The target was a Cro/C1-type HTH DNA-binding domain-containing protein from Paenibacillaceae.

Target sequence: MPGVRSNLKEIMRAKDPNLSIRQLAKDIDYHFDSVRKMYKDEMVQYPRDLIWRLCKYFNVSPGHFIVAVHEDEDFNQ

Starting nanobody binder, numbered sequentially along the chain: QVQLVEYGGGSVQAGGYLRLSCVASGSSISGYDIGWYRQAPGKERELVASIDVDGKTFYADSVKGRFTISRDNAKNTVYLQMNSLKPEDTAVYYCAAFDENGESALYWGQGTQVTVSS

All structures and changes in binding were predicted computationally, and none was confirmed by measurement.

Upon the binder mutation G102R, the complex was predicted to form far less readily than with the starting template. G102 in CDR3 had only grazed target Y39, and the mutant could not be placed reliably on the target. The loop may have needed glycine's small size or backbone flexibility.

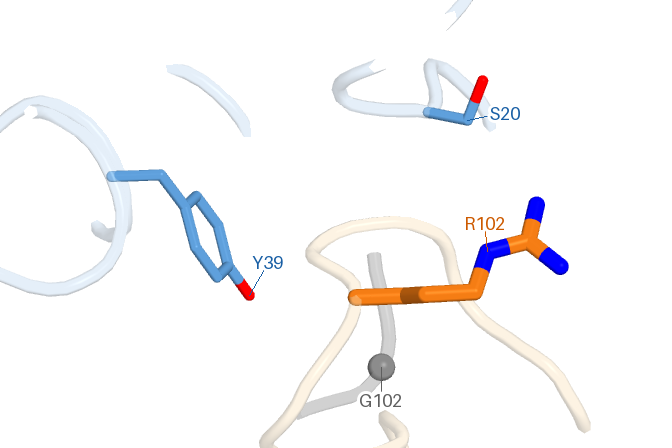
G102R near target S20 and Y39, with the old side chain gray, the new one orange and target residues blue. These views use one predicted model apiece and draw its polar contacts as dashes; only those that persist from model to model count as bonds in the text.

For D33Y in CDR1, the prediction was reduced binding. D33 had formed salt bridges with target K9 and R13 and packed against R13, whereas the mutant had no dependable binding mode. A bulky aromatic ring probably fitted poorly beside these basic residues.

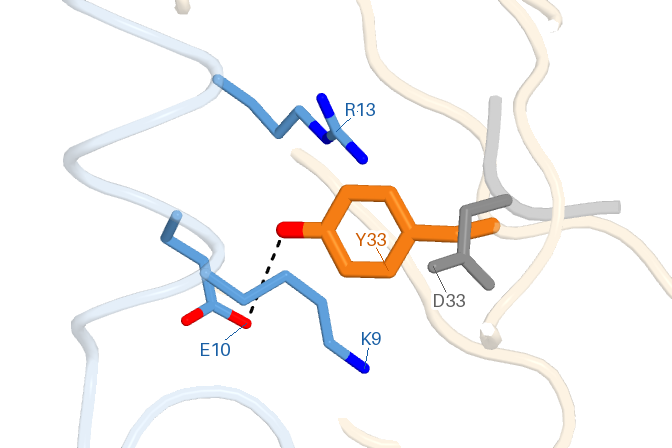
D33Y with target K9, E10 and R13.

Predicted affinity following F98I in CDR3 turned out far lower. F98 had rested against target R13 and P17, and no convincing complex emerged with isoleucine. A branched aliphatic side chain apparently could not replace the flat ring on this surface.

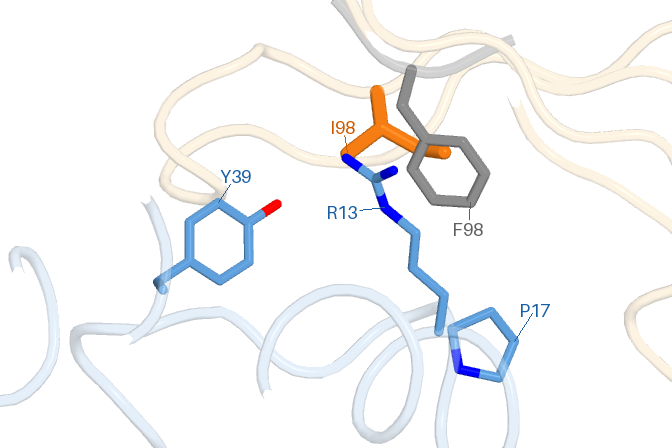
F98I with target R13, P17 and Y39.

Our model suggested that Y59R in CDR2 had little effect on recognition of the target. Y59 had brushed target Q77, and arginine found no lasting partner. Binder E103 gained a salt bridge with target R22 and binder L106 packed against target P17, while binder S104 and A105 lost their contacts with target N18 and P17, respectively. The template was retained.

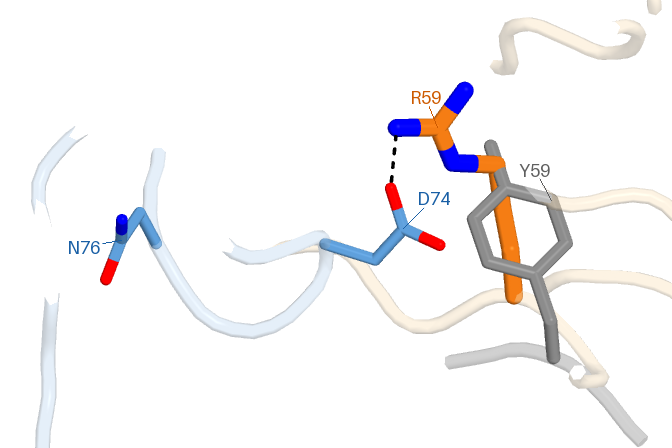
Y59R with target D74 and N76.

Upon F98D, the complex was predicted to form less readily, and its arrangement became uncertain. Although aspartate could in principle pair with target R13, charge seemed a poor substitute for the ring's packing against target R13 and P17.

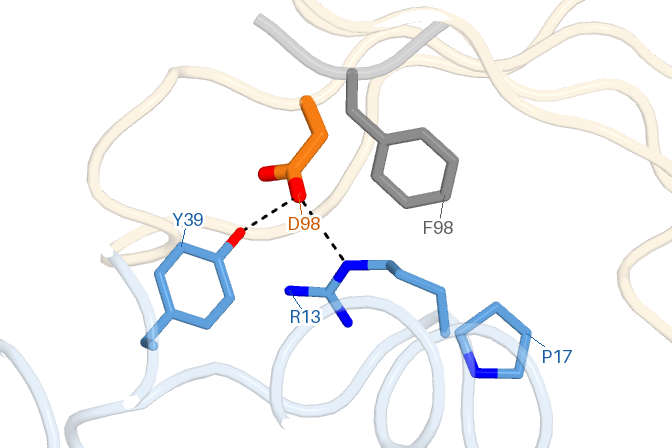
F98D with target R13, P17 and Y39.

For the CDR3 pair N101S and L106A, the prediction was essentially unchanged binding. Position 101 traded a hydrogen bond to target K40 for glancing contact with target I21 and Y39. A106 just reached target P17 and N18, where leucine had made no consistent contact. Binder E103 and W108 engaged target R22 and N18, respectively, perhaps offsetting contacts lost by binder D52, F58 and S104. Neither mutation was kept.

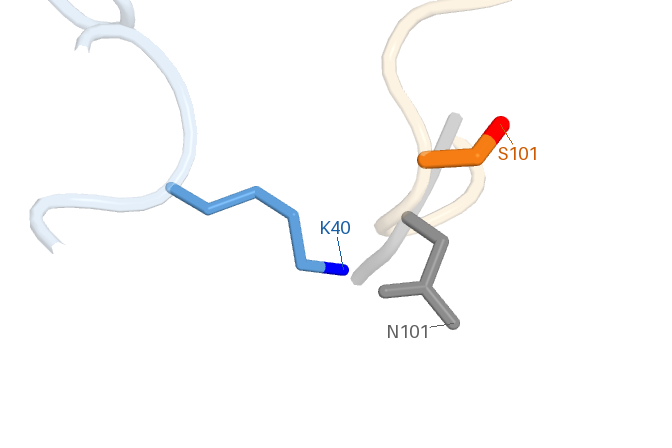
N101S with target K40.

Computed affinity following K56D in CDR2 turned out lower. K56 had formed a salt bridge with target E10 while lying against the like-charged target R5. The mutant had no well-defined placement, but repulsion between aspartate and target E10 may have outweighed any attraction to R5.

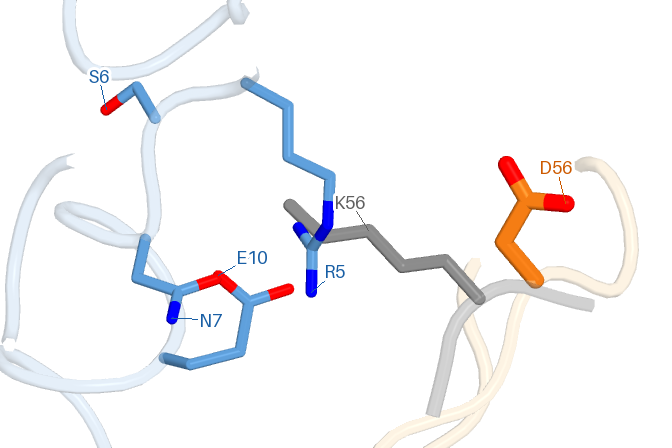
K56D with target R5, S6, N7 and E10.

Our model suggested that S50T in CDR2 did not appreciably affect recognition. Neither serine nor threonine held a stable contact with the target, so the added methyl group probably mattered little. The template stayed as it was.

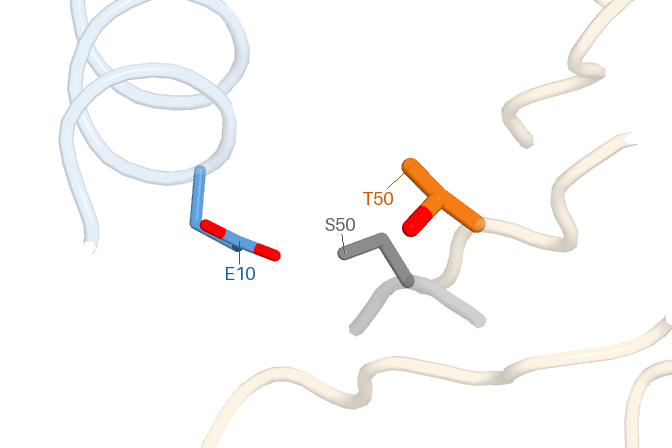
S50T with target E10.

Upon Y59N, the complex was expected to form about as readily, and the mutation was not adopted. Only a marginal contact with target Q77 disappeared. Together with Y59R, this suggested that binder position 59 contributed little to the interface.

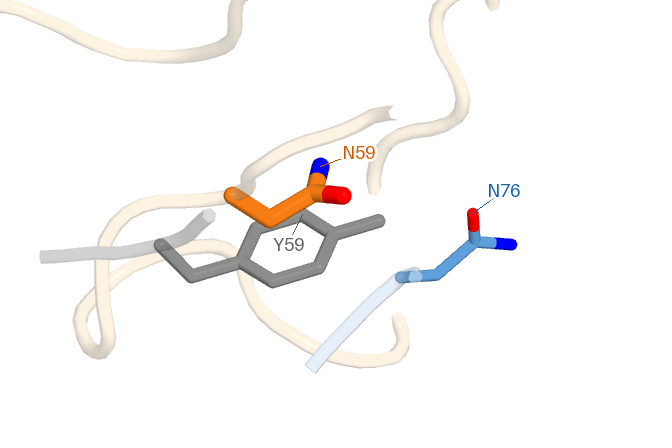
Y59N with target N76.

For N101D with L106P, the prediction was enhanced binding, and this mutant became the template. Unlike the leucine it replaced, P106 packed against target P17 and N18. Position 101 lost its hydrogen bond to target K40 and only skimmed target I21 and Y39. Binder E103 gained a salt bridge to target R22, and binder W108 a hydrogen bond to target N18, while binder D52, S104 and A105 lost contacts. Several of these shifts had also accompanied N101S with L106A, making proline's packing and rigidity a plausible explanation, although neither mutation was tested alone.

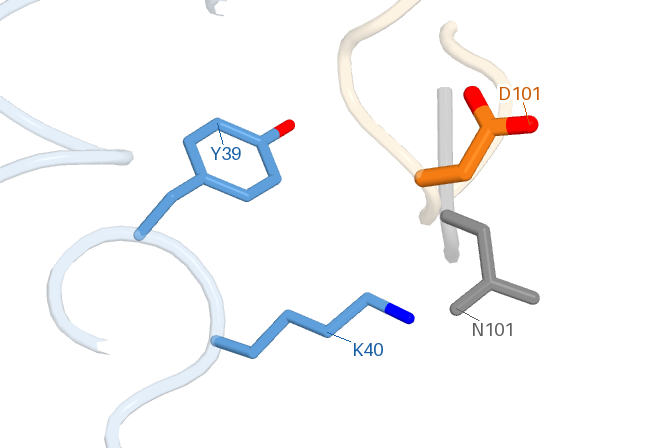
N101D with target Y39 and K40.

Predicted affinity following D33G and the CDR3 mutation D99N turned out about the same as that of the new template, which was retained. Glycine gave up the salt bridge and packing with target R13, while position 99 remained in faint contact with target R13 and Y39. Nearby acids may have compensated, since binder D52 now paired with target K9 and R13, and binder E100 with K9.

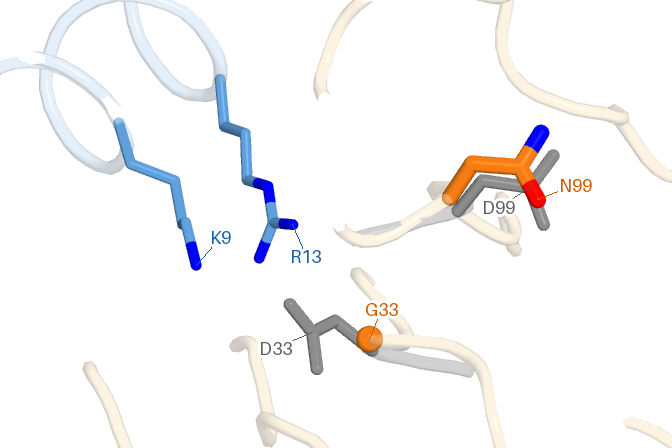
D33G and D99N with target K9 and R13.

Our model suggested that F98Y with P106S greatly hindered recognition. Binder F98 had packed against target R13 and P17, and binder P106 against target P17 and N18. No trustworthy complex was obtained for the mutant. Adding hydroxyl groups around target P17 or loosening the loop could have been responsible, but the two mutations' effects could not be separated.

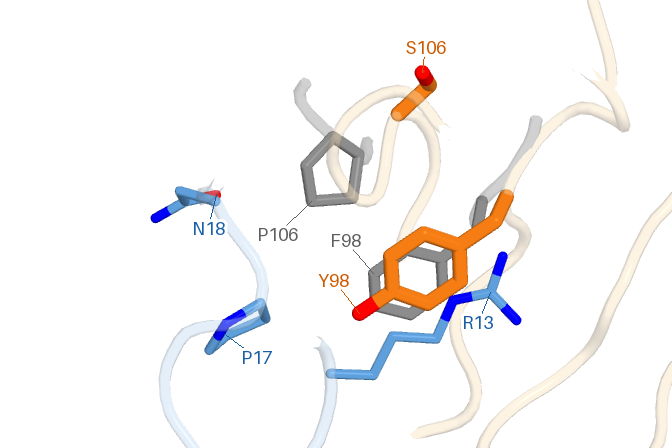
F98Y and P106S with target R13, P17 and N18.

Upon D33P and K56T, the complex was predicted to form about as readily. P33 preserved packing against target R13 without the salt bridge. T56 made no persistent contact but removed a positive charge from beside target R5. New salt bridges from binder D52 to target R13 and from binder D101 to target K40 may have balanced the loss. Neither mutation was carried forward.

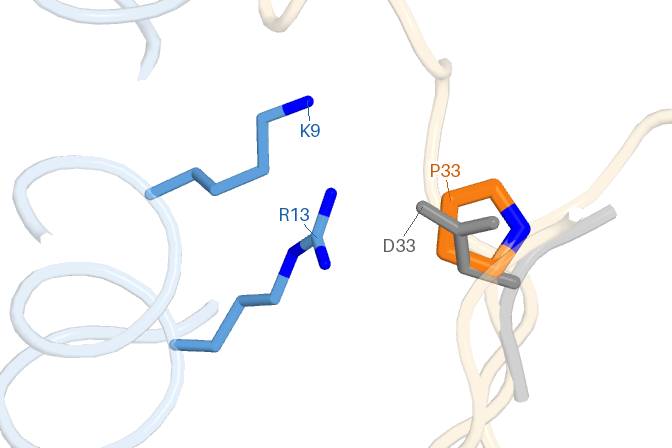
D33P with target K9 and R13.

For G31I in CDR1 with E100P in CDR3, the prediction was enhanced binding, and both entered the template. Position 31 had no sustained target contact before or after. E100 had lightly touched target K9 and Y39, whereas the P100 backbone formed a hydrogen bond to Y39. Salt bridges also appeared from binder D52 to target K9 and R13, and from binder D101 to target K40. Proline may have held CDR3 in a favorable shape, though a contribution from I31 could not be excluded.

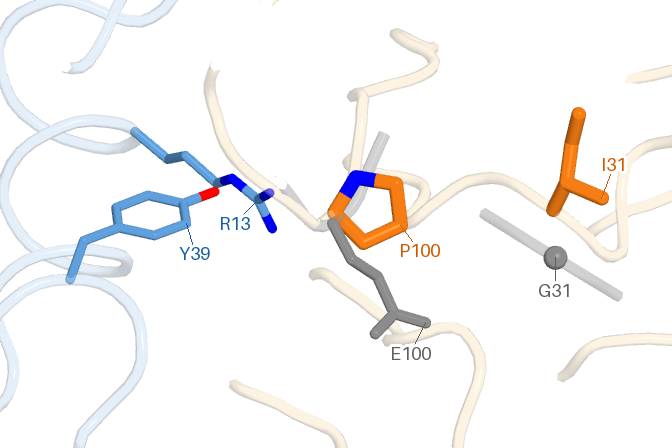
E100P and G31I with target R13 and Y39.

Modelled affinity following E103L in CDR3 turned out higher, and the mutation joined the template. Glutamate had packed against target I21 and formed a salt bridge with target R22. Leucine kept the I21 contact and also reached target F32. Covering this hydrophobic patch was apparently worth more than the charge pair.

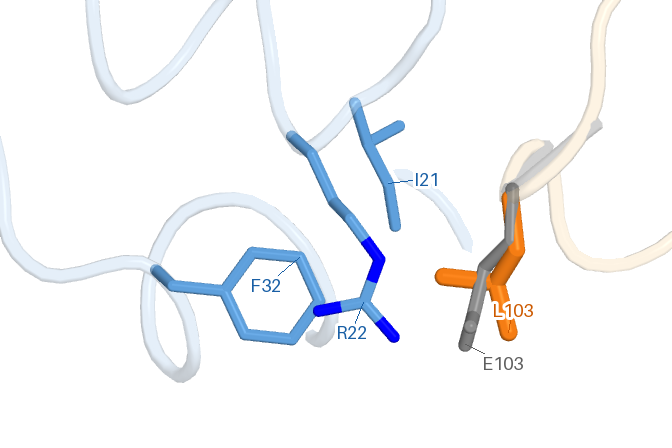
E103L with target I21, R22 and F32.

Our model suggested that D33Q with G102L severely hindered recognition, leaving the binder without a reliable orientation. In the template, D33 had paired with target K9 and R13, and the G102 backbone had formed hydrogen bonds with target Y39 and the backbone of target I21. As with G102R, a large side chain may have disrupted the loop's close approach, although the longer, uncharged Q33 could also have contributed.

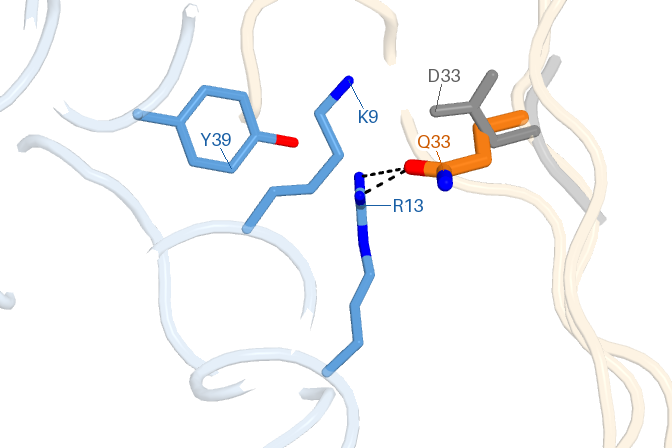
D33Q with target K9, R13 and Y39.

Upon L103H and P106L, the complex was predicted to form far less readily. Histidine only grazed target S20, I21 and F32, losing leucine's packing, while L106 kept contact with target P17 but not N18. Binder D52 lost its salt bridge to target R13 and binder W108 its hydrogen bond to target N18, although binder L47 and F58 gained packing. A more polar residue at the hydrophobic patch and a less constrained loop were both plausible causes.

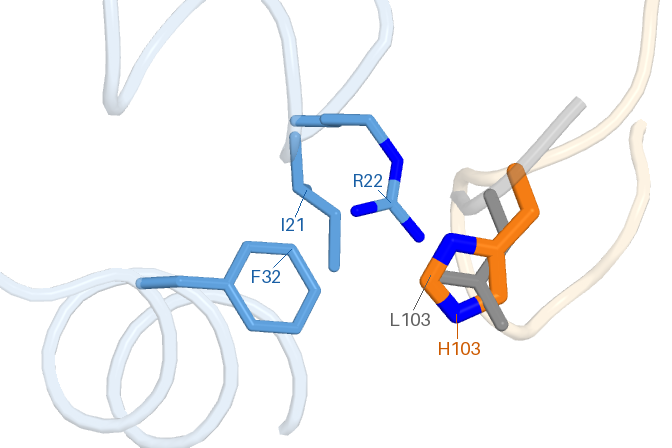
L103H with target I21, R22 and F32.

For K56Q with F98Y, the prediction was greatly reduced binding. Q56 lost the salt bridge to target E10, and binder D52 lost its bridge to target R13. Y98 still packed against target R13 and P17 and added a hydrogen bond to the P17 backbone. These contacts did not fully explain so large a decline. Both mutants containing F98Y fared badly, which cast suspicion on the hydroxyl group without isolating it.

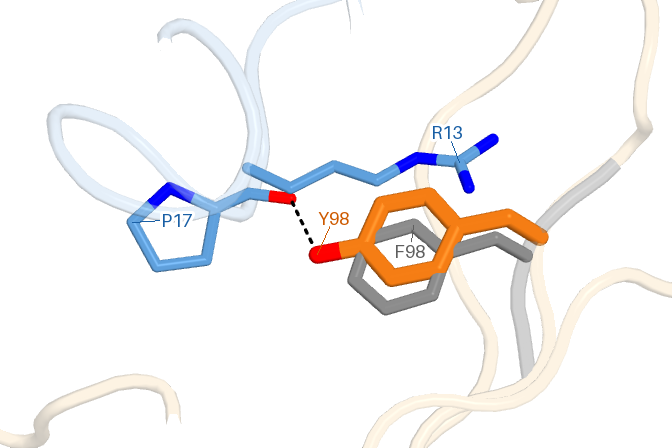
F98Y with target R13 and P17.

The best design combined G31I, E100P, N101D, E103L and L106P. It was predicted to bind far better than the starting nanobody, and its interface was modelled with confidence.

Final sequence: QVQLVEYGGGSVQAGGYLRLSCVASGSSISIYDIGWYRQAPGKERELVASIDVDGKTFYADSVKGRFTISRDNAKNTVYLQMNSLKPEDTAVYYCAAFDPDGLSAPYWGQGTQVTVSS

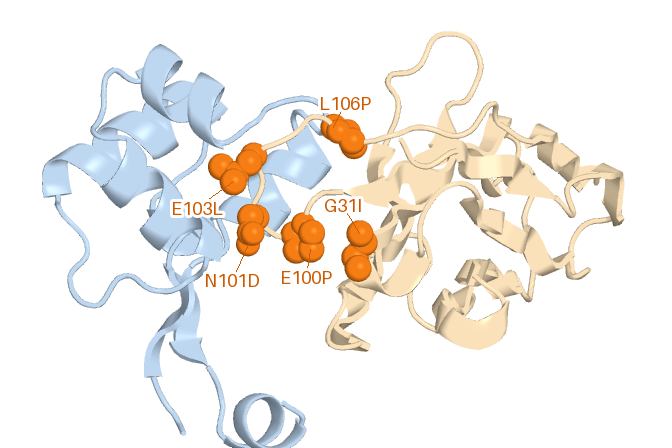
The whole final complex, with the target pale blue, the binder pale orange and side chains that differ from the start as orange spheres.

Overall, the predictions favored a binder that packed closely around target R13, P17 and N18, using phenylalanine at 98 and proline at 106. The binder framework supported this patch: Y37 and W108 lay against target P17 and formed hydrogen bonds to the target R13 backbone and N18, respectively, while binder L47 covered target A14. In CDR3, the predictions favored hydrophobic leucine at 103 against target I21 and F32, with proline at 100 and glycine at 102 providing backbone hydrogen bonds. Of the retained mutations, only E103L was shown to help on its own, and I31 had no evident interface role.

Complementary charges completed the predicted interface, with binder D33 facing target K9 and R13, binder D52 facing target R13, binder D101 facing target K40, and binder K56 facing target E10. The charges at 33 and 56 were dispensable in some double mutants, with glycine or proline at 33 and threonine at 56, and positions 50 and 59 tolerated the substitutions tried. The predictions disfavored bulk at 33 or 102, an acid at 56 and replacement of F98, as well as the combined loss of L103 and P106.